# Reading an antibody interface, mutant by mutant

The target was a 2Fe-2S ferredoxin from Pseudomonadota.

Target sequence: MVKITFVQPDGSQQVVDATPGMTVMEAAKANLVPGIEAECGGACACATCHVYVDPEWREKTGEPSEMEEDMLDFAFDVREESRLSCQIKVTEELDGLVVRVPEKQF

Starting antibody Fv, numbered sequentially along each chain: VH: EVQLVESGGGLVKPGGSLKLSCAASGFSIKDFKMSWVRQSPEKRLEWVAEVTKLLDLKYYPDTLTGRFTISRDNAKNTLYLEMTSLRSEDTAMYYCASSKGDIEYWGQGTLVTVSA VL: DIVMTQSPSSLAVSVGEKVTMSCRSSQSLYLSEFNINVLAWFQQKPGQSPKMLIYWASNRASGVPDRFTGSGSGTDFTLTISSVQAEDLAVYYCKQSAEGITFGGGTKLEIK

The two are predicted to dock like this:
Amino acid sequence: MVKITFVQPDGSQQVVDATPGMTVMEAAKANLVPGIEAECGGACACATCHVYVDPEWREKTGEPSEMEEDMLDFAFDVREESRLSCQIKVTEELDGLVVRVPEKQF
Amino acid sequence: EVQLVESGGGLVKPGGSLKLSCAASGFSIKDFKMSWVRQSPEKRLEWVAEVTKLLDLKYYPDTLTGRFTISRDNAKNTLYLEMTSLRSEDTAMYYCASSKGDIEYWGQGTLVTVSA
Amino acid sequence: DIVMTQSPSSLAVSVGEKVTMSCRSSQSLYLSEFNINVLAWFQQKPGQSPKMLIYWASNRASGVPDRFTGSGSGTDFTLTISSVQAEDLAVYYCKQSAEGITFGGGTKLEIK
């Protein structure tokens, strides 16, 4: 099992267990993490799976694809550390991953 | 006022080289995906090069790889296209384009003519 | 490479008429991971650079009049202008960005 910490805008944290092979979004949904809902039927164009990933995790999460970058253009408050959590596959290397939930998705 | 202004086009002989510039104003190119698109005399549009905004990754059509190089200088707010080993079929109007979400800005183009 | 084929190559209509034009791709443009078709429509008026009308097959870009409608999926796409205006005189191009970027050959719309 891999442990992932979701940090809310108010600083509260939720640590969830995730199975390698699922996405960070799937782990968040399975644990009812507030602010990550993927409500558009899997189309990340709604940007409901937007998270911030700290730079130290960048090598292990991989880089966003060009399509992910294009979709992030529609998200709220996009930053250099922005990712779509539906695009981050959980691997053993991500044990201890910390992601930050934006104040709103759009 | 948002503007993209291309420059550096002109007449060049086959086998020659040319460097195009695209100066941006009214917005920061670092926040945009930047590209070059050319239009032939027959009005066919062809994507020539692209550079991504977050990772500065560069992409080219297979037929142009090795001959054309896109680069950007965010401090000067300027996009470049270096073209080498030019051929007559490279004759076109070269447009600088930028995109972010549903926002797109295009320049007026700069003409490149490759002729003996 | 994905080949984009547009038809007709040209047409002429009167103001107020409805027009449709077709774009067909040699491969599907549907990305199931994102549930989108990566097909855009562009308008190029005489003497101007291209302007995006439609992205992801059916979404109008900001400021585009609602008489322009994109539809279709997979390999077959349509741009419809419900009531053509004089300012719609242009060449219309489709573009795919599912694998690389390729444009169709264009449809020239003339106003009688």

The structures here were computed rather than measured, so every effect on binding is a prediction.

## 1. Charges and aromatic rings

We begin with VH Lys33 to Arg, VH Tyr59 to Phe, VL Glu33 to Lys and VL Phe34 to Lys. On the target, Lys33 had formed salt bridges with Glu66 and Asp70, Tyr59 touched Glu66, Glu33 hydrogen-bonded to Gln87, and Phe34 lay against Met67, Met71 and Gln87.

The mutant was far less likely to bind, by the model, and could not be placed reliably. Putting a charge against methionines may have been costly, though any of the four mutations could have contributed.

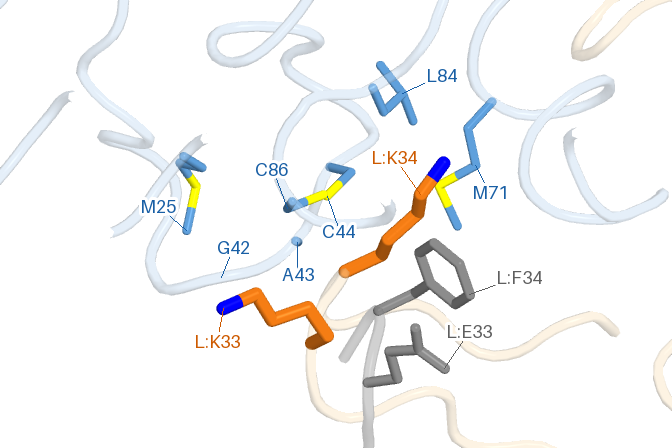
VL Phe34 to Lys and Glu33 to Lys, overlaid on the earlier pose near target Cys44, Met71 and Leu84, with old side chains gray, new ones orange and target residues blue. Dashes in these pictures mark polar contacts in a single prediction; a bond that most other predictions lack is treated as absent in the text.

## 2. Three binding loops

Next came VH Leu54 to Ser, Leu55 to Met and Gly101 to Tyr, with VL Phe34 to Asp. The leucines had covered target Glu69, Glu63 and Pro64, Gly101 made a backbone hydrogen bond to target Asp73, and Phe34 met the methionines.

The modelled interface deteriorated sharply, leaving no trustworthy pose. Charge at VL 34 was again a suspect, as was bulk at VH 101.

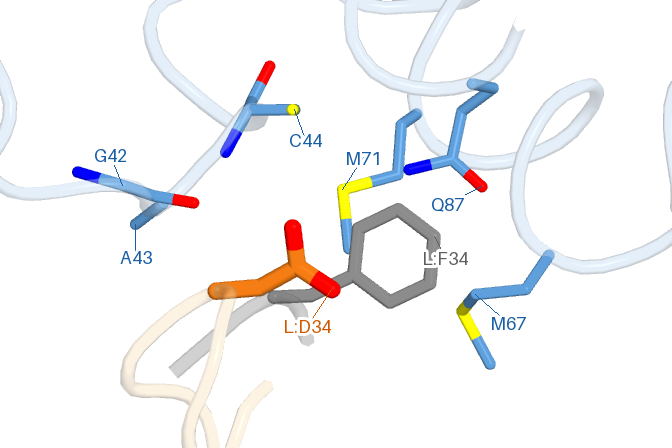
VL Phe34 to Asp, overlaid on the earlier pose near target Met67, Met71 and Gln87.

## 3. VH position 101

What about VH Gly101 to Val alone, at that backbone bond to target Asp73?

It was predicted to impair binding. Valine reached target Phe74 but lost the hydrogen bond, perhaps because its branched side chain held the backbone away.

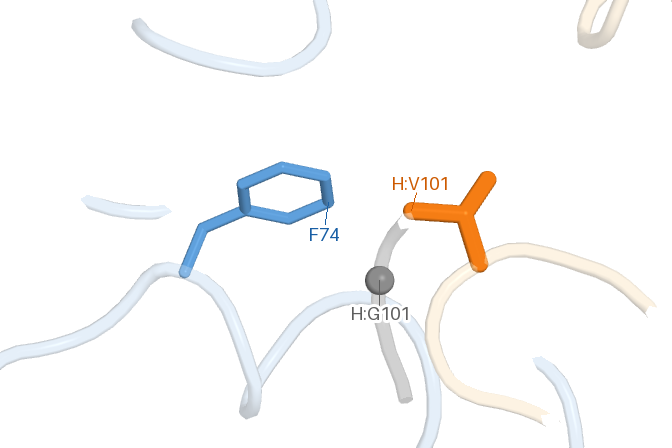
VH Gly101 to Val beside target Phe74, with the old binder overlaid on the new pose.

## 4. VH 101 and VL 36

This mutant combined VH Gly101 to Ala, at the same bond, with VL Ile36 to Val, where isoleucine had touched target Met71.

It was a better predicted binder and became the current lead. Ala101 kept the hydrogen bond while packing against target Asp73 and Phe74; Val36 only grazed target Met67. A methyl group plausibly fitted where valine could not, although the two mutations were not separated.

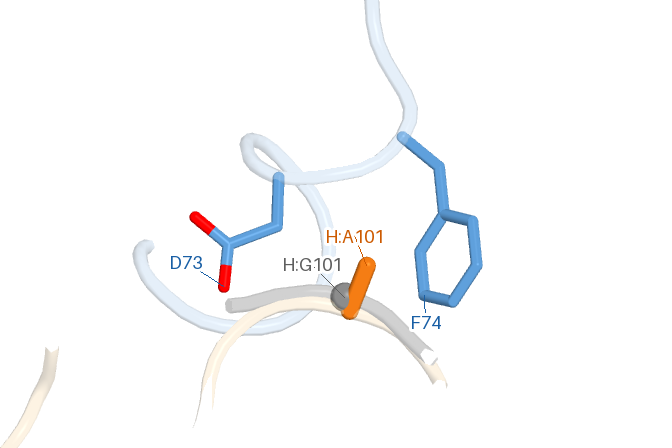
VH Gly101 to Ala with target Asp73 and Phe74.

## 5. Similar side chains

Now take VH Leu54 to Ile and Leu55 to Val, with VL Glu33 to Asp and Val36 to Ile. The leucines had rested on target Glu69, Glu63 and Pro64; the VL pair brushed target Cys44, Gln87 and Met67.

Together they were predicted to be harmless, and the current lead stayed. Both VH replacements gained backbone hydrogen bonds to target Glu69, Asp33 bonded backbone to backbone with target Cys44, and Ile36 packed against target Met67. Extra contacts had brought no clear advantage.

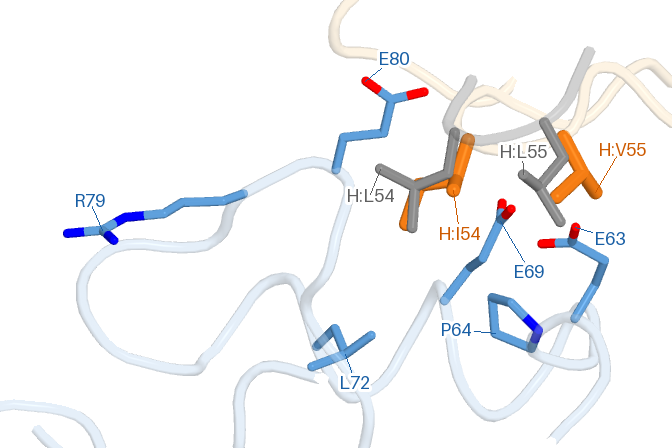
VH Leu55 to Val and Leu54 to Ile near target Glu63, Pro64 and Glu69.

## 6. VH 56 and VL 36

VH Asp56 to Gly changed a residue with no lasting target contact, and VL Val36 to Lys changed one that skimmed target Met67.

Predicted binding held level, and neither was kept. Lys36 hydrogen-bonded to the backbone of target Ala45 and lay along both methionines, suggesting that this position could accommodate quite different side chains.

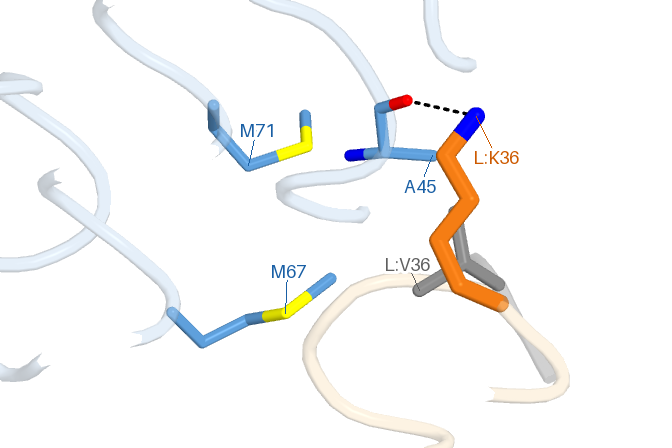
VL Val36 to Lys with target Ala45, Met67 and Met71.

## 7. VL position 34

Here there was one mutation, VL Phe34 to Trp. The phenylalanine had contacted target Met67, Glu68, Met71 and Gln87.

The modelled interface improved, making this the current lead. Tryptophan retained those partners and added target Leu84. Its broader ring probably covered more of this hydrophobic patch, where flexible methionines can settle around an aromatic face.

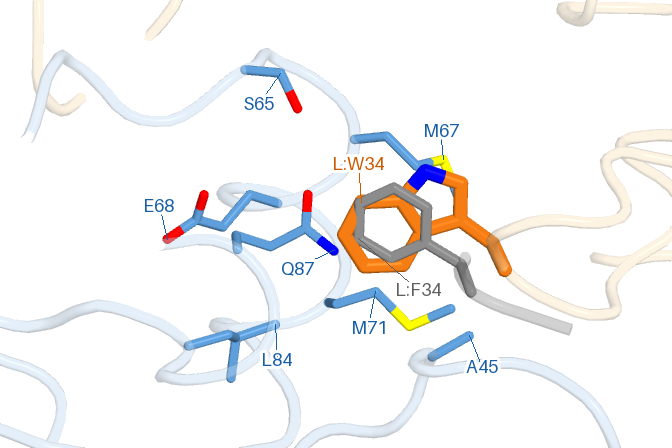
VL Phe34 to Trp among target Met67, Glu68, Met71, Leu84 and Gln87.

## 8. VL position 55

VL Tyr55 to Met replaced a framework residue that leaned on target Phe74.

The mutant was about as likely to bind, by the model, and was set aside. Methionine preserved the contact, so a ring seemed unnecessary here.

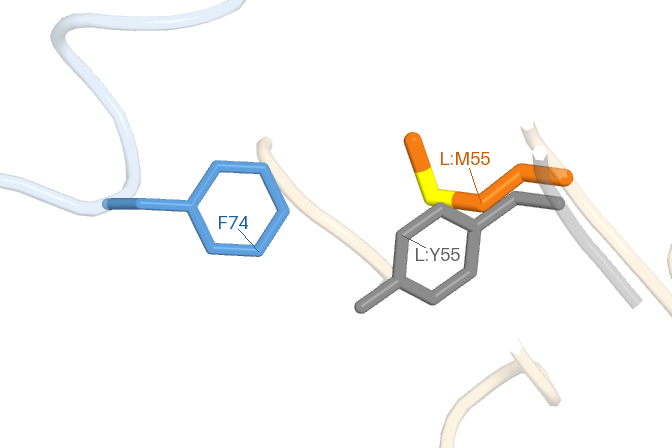
VL Tyr55 to Met beside target Phe74.

## 9. Two aromatic substitutions

Consider VH Leu54 to Trp and Ala101 to Phe. Leucine had touched target Glu69, while alanine sat against target Asp73 and Phe74.

The result was a much poorer predicted binder. Trp54 reached target Val78, but position 101 lost its backbone bond. VH Lys33 also lost its salt bridge to target Glu66, and VL Tyr55 left target Phe74. Recalling valine, we might suspect crowding at 101, though tryptophan could share the blame.

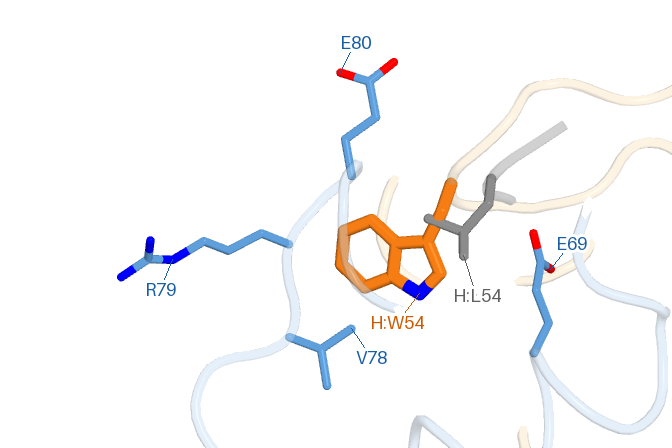
VH Leu54 to Trp near target Glu69 and Val78.

## 10. Charged VH residues

This mutant carried VH Lys33 to Arg, Glu50 to His, Lys53 to Leu and Lys100 to Arg. Lys33 had paired with target Glu66 and Asp70, and Glu50 sat near the like charge of Glu66. Lys53 formed a salt bridge with target Asp73, which Lys100 also touched.

The set was predicted to be very harmful. Both arginines kept the old contacts and His50 hydrogen-bonded to target Glu66, but Leu53 traded its salt bridge for a backbone bond to target Glu69. VL Trp56 also lost target Met67. The missing bridge may explain part of the decline.

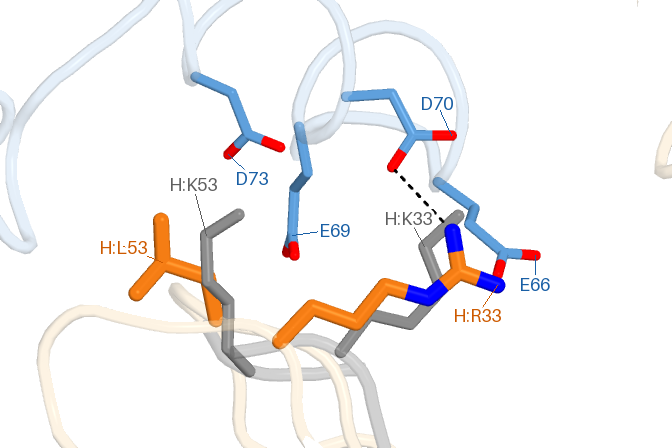
VH Lys33 to Arg and Lys53 to Leu with target Glu66, Glu69, Asp70 and Asp73.

## 11. VH position 54

VH Leu54 to His put a polar ring where leucine had met target Glu69.

The modelled interface neither improved nor deteriorated, so leucine stayed. Histidine made the same contact, hinting that this site did not depend on a hydrophobic side chain.

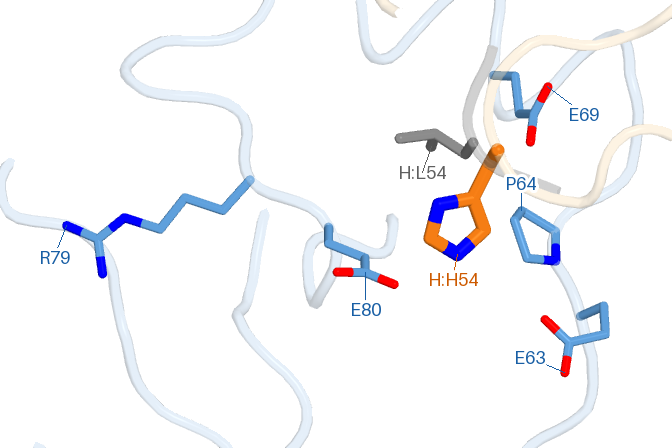
VH Leu54 to His near target Glu69, Arg79 and Glu80.

## 12. VH 100 and VL 55

VH Lys100 to Thr came with VL Tyr55 to Trp. The originals had packed against target Asp73 and Phe74, respectively.

This pair was predicted to impair binding. Both contacts survived, but VH Ala101 shifted its packing from target Asp73 to Asp70. Removing positive charge beside an aspartate, or enlarging the ring, could have been responsible.

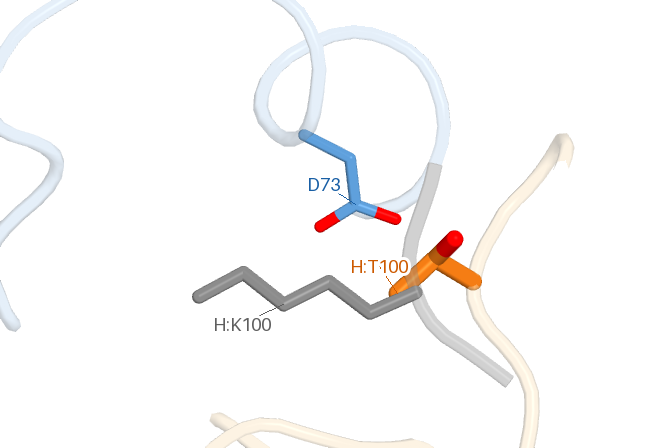
VH Lys100 to Thr beside target Asp73.

## 13. VH position 53

Now we see VH Lys53 to Leu by itself, at the salt bridge with target Asp73.

The mutant was less likely to bind, by the model. Leu53 made a backbone bond to target Glu69, and VH Lys100 took over the bridge. That apparently could not make up for losing a positive charge on this acidic surface.

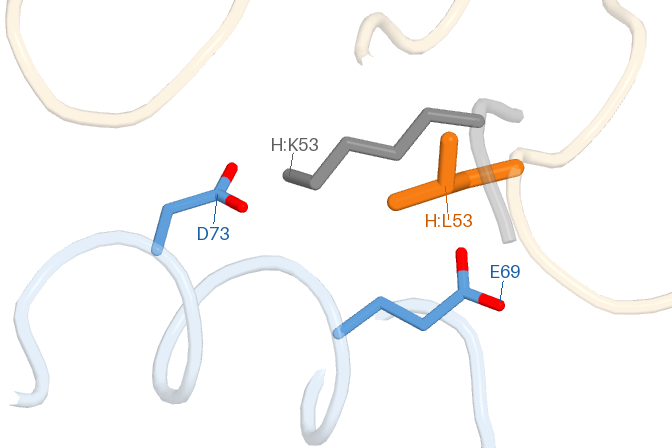
VH Lys53 to Leu with target Glu69 and Asp73.

## 14. The VH leucine pair

VH Leu54 to Tyr and Leu55 to Ile altered the contacts with target Glu69, and with target Glu63 and Pro64, respectively.

Predicted binding was essentially unchanged, and the current lead stood. Tyr54 added target Val78, while Ile55 let go of Pro64. With a large ring tolerated at 54, Phe101 looked the likelier problem in mutant 9.

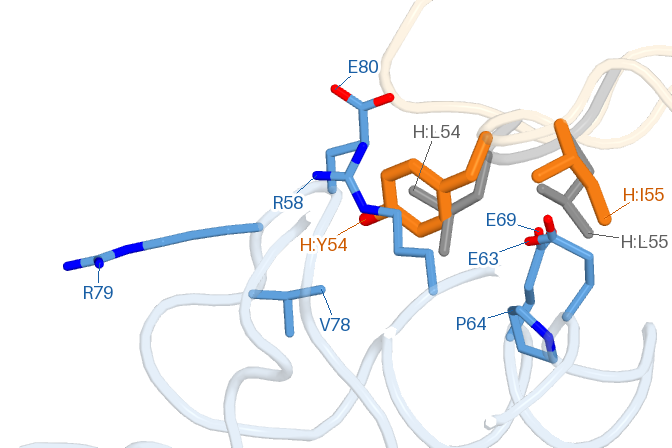
VH Leu54 to Tyr and Leu55 to Ile near target Glu63, Pro64, Glu69 and Val78.

## 15. VL 32 and 55

Next were VL Ser32 to Ile and Tyr55 to Arg. Serine had no regular target partner; tyrosine had target Phe74.

This was a poorer predicted binder. Neither replacement held a target contact, so the lost packing against Phe74 was the more obvious explanation.

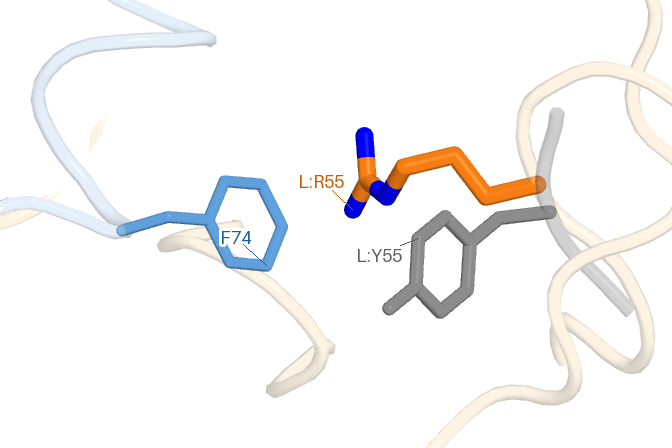
VL Tyr55 to Arg near target Phe74.

## 16. Along the second VH loop

Here the mutations were VH Glu50 to Asp, Leu55 to Val, Asp56 to Gly and Leu57 to Arg. Glu50 had been near target Glu66, Leu55 touched target Glu63 and Pro64, and the other two made no persistent contact.

The combination was predicted to be helpful and became the current lead. Arg57 formed a salt bridge with target Glu63, and Val55 added a backbone bond to target Glu69, although Asp50 remained near Glu66. A less negative loop may have suited the acidic target, but no single mutation could take the credit.

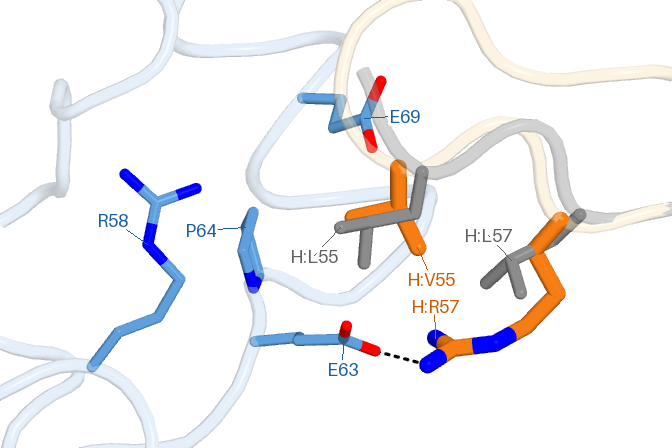
VH Leu55 to Val and Leu57 to Arg near target Glu63, Pro64 and Glu69.

## 17. VL 33 and 55

VL Glu33 to Asp and Tyr55 to Phe trimmed a hydrogen-bond partner of target Gln87 and a packing partner of target Phe74.

They were predicted to be harmless but were not adopted. Asp33 lost contact, while Phe55 kept its packing. Neither that hydrogen bond nor the tyrosine hydroxyl seemed essential.

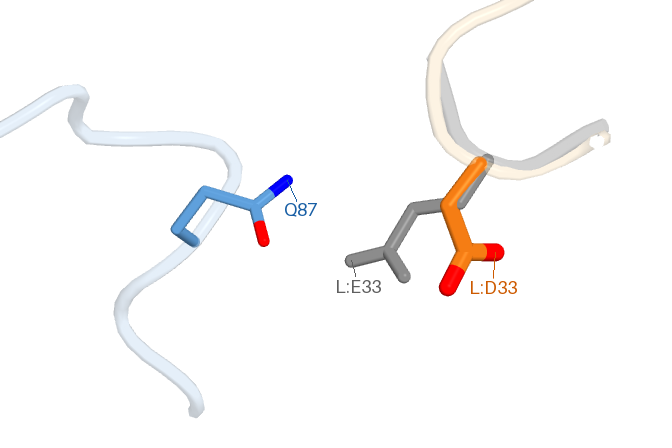
VL Glu33 to Asp near target Gln87.

## 18. VH 57 and 59

VH Arg57 to Ala and Tyr59 to Ser replaced residues that formed a salt bridge with target Glu63 and packed against target Glu66, respectively.

The modelled interface fared about the same, and the current lead remained. Both contacts disappeared, which cast doubt on the Arg57 bridge as the reason for mutant 16's gain.

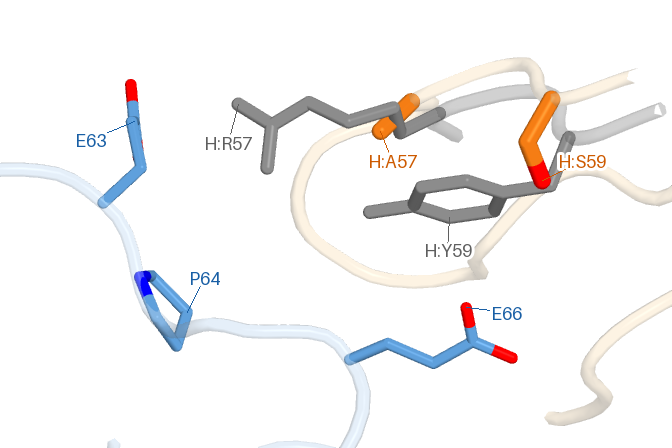
VH Arg57 to Ala and Tyr59 to Ser near target Glu63, Pro64 and Glu66.

## What the predictions favor

The best design was mutant 16, carrying VH Asp50, Val55, Gly56, Arg57 and Ala101, with VL Trp34 and Val36. It was a far better predicted binder than the start, though its modelled interface was only moderately certain.

Its sequence: VH: EVQLVESGGGLVKPGGSLKLSCAASGFSIKDFKMSWVRQSPEKRLEWVADVTKLVGRKYYPDTLTGRFTISRDNAKNTLYLEMTSLRSEDTAMYYCASSKADIEYWGQGTLVTVSA VL: DIVMTQSPSSLAVSVGEKVTMSCRSSQSLYLSEWNVNVLAWFQQKPGQSPKMLIYWASNRASGVPDRFTGSGSGTDFTLTISSVQAEDLAVYYCKQSAEGITFGGGTKLEIK

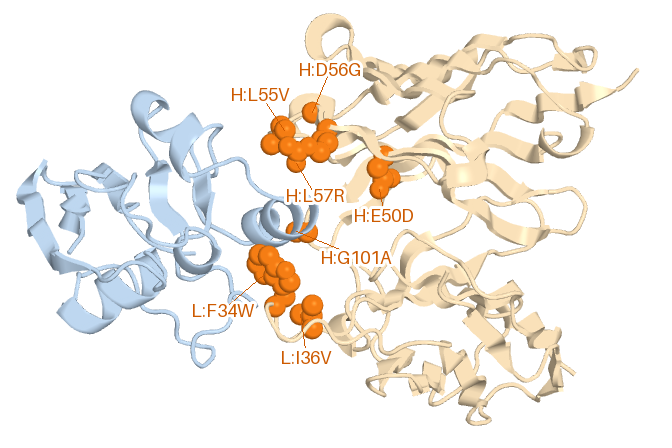
The final complex, with the target pale blue, the binder pale orange and side chains that differ from the start as orange spheres.

So what did this target want? On its hydrophobic side, the predictions favored a large aromatic at VL 34, ideally tryptophan, covering target Met67, Met71 and Leu84 alongside VL Trp56. Against target Phe74, tyrosine, phenylalanine or methionine served at VL 55.

On its acidic side, they favored lysine at VH 53 for target Asp73. VH Lys33, paired with target Glu66 and Asp70, and VH Lys100 also stayed, though neither was changed alone. VH 101 needed to be small, probably alanine, to preserve the backbone bond to Asp73. VH 54, 55, 57 and 59 and VL 33 and 36 allowed more freedom.

The predictions argued against removing the charge at VH 53 or going beyond alanine at VH 101. Less certainly, because those mutations came in groups, they also argued against charge at VL 34 and arginine at VL 55.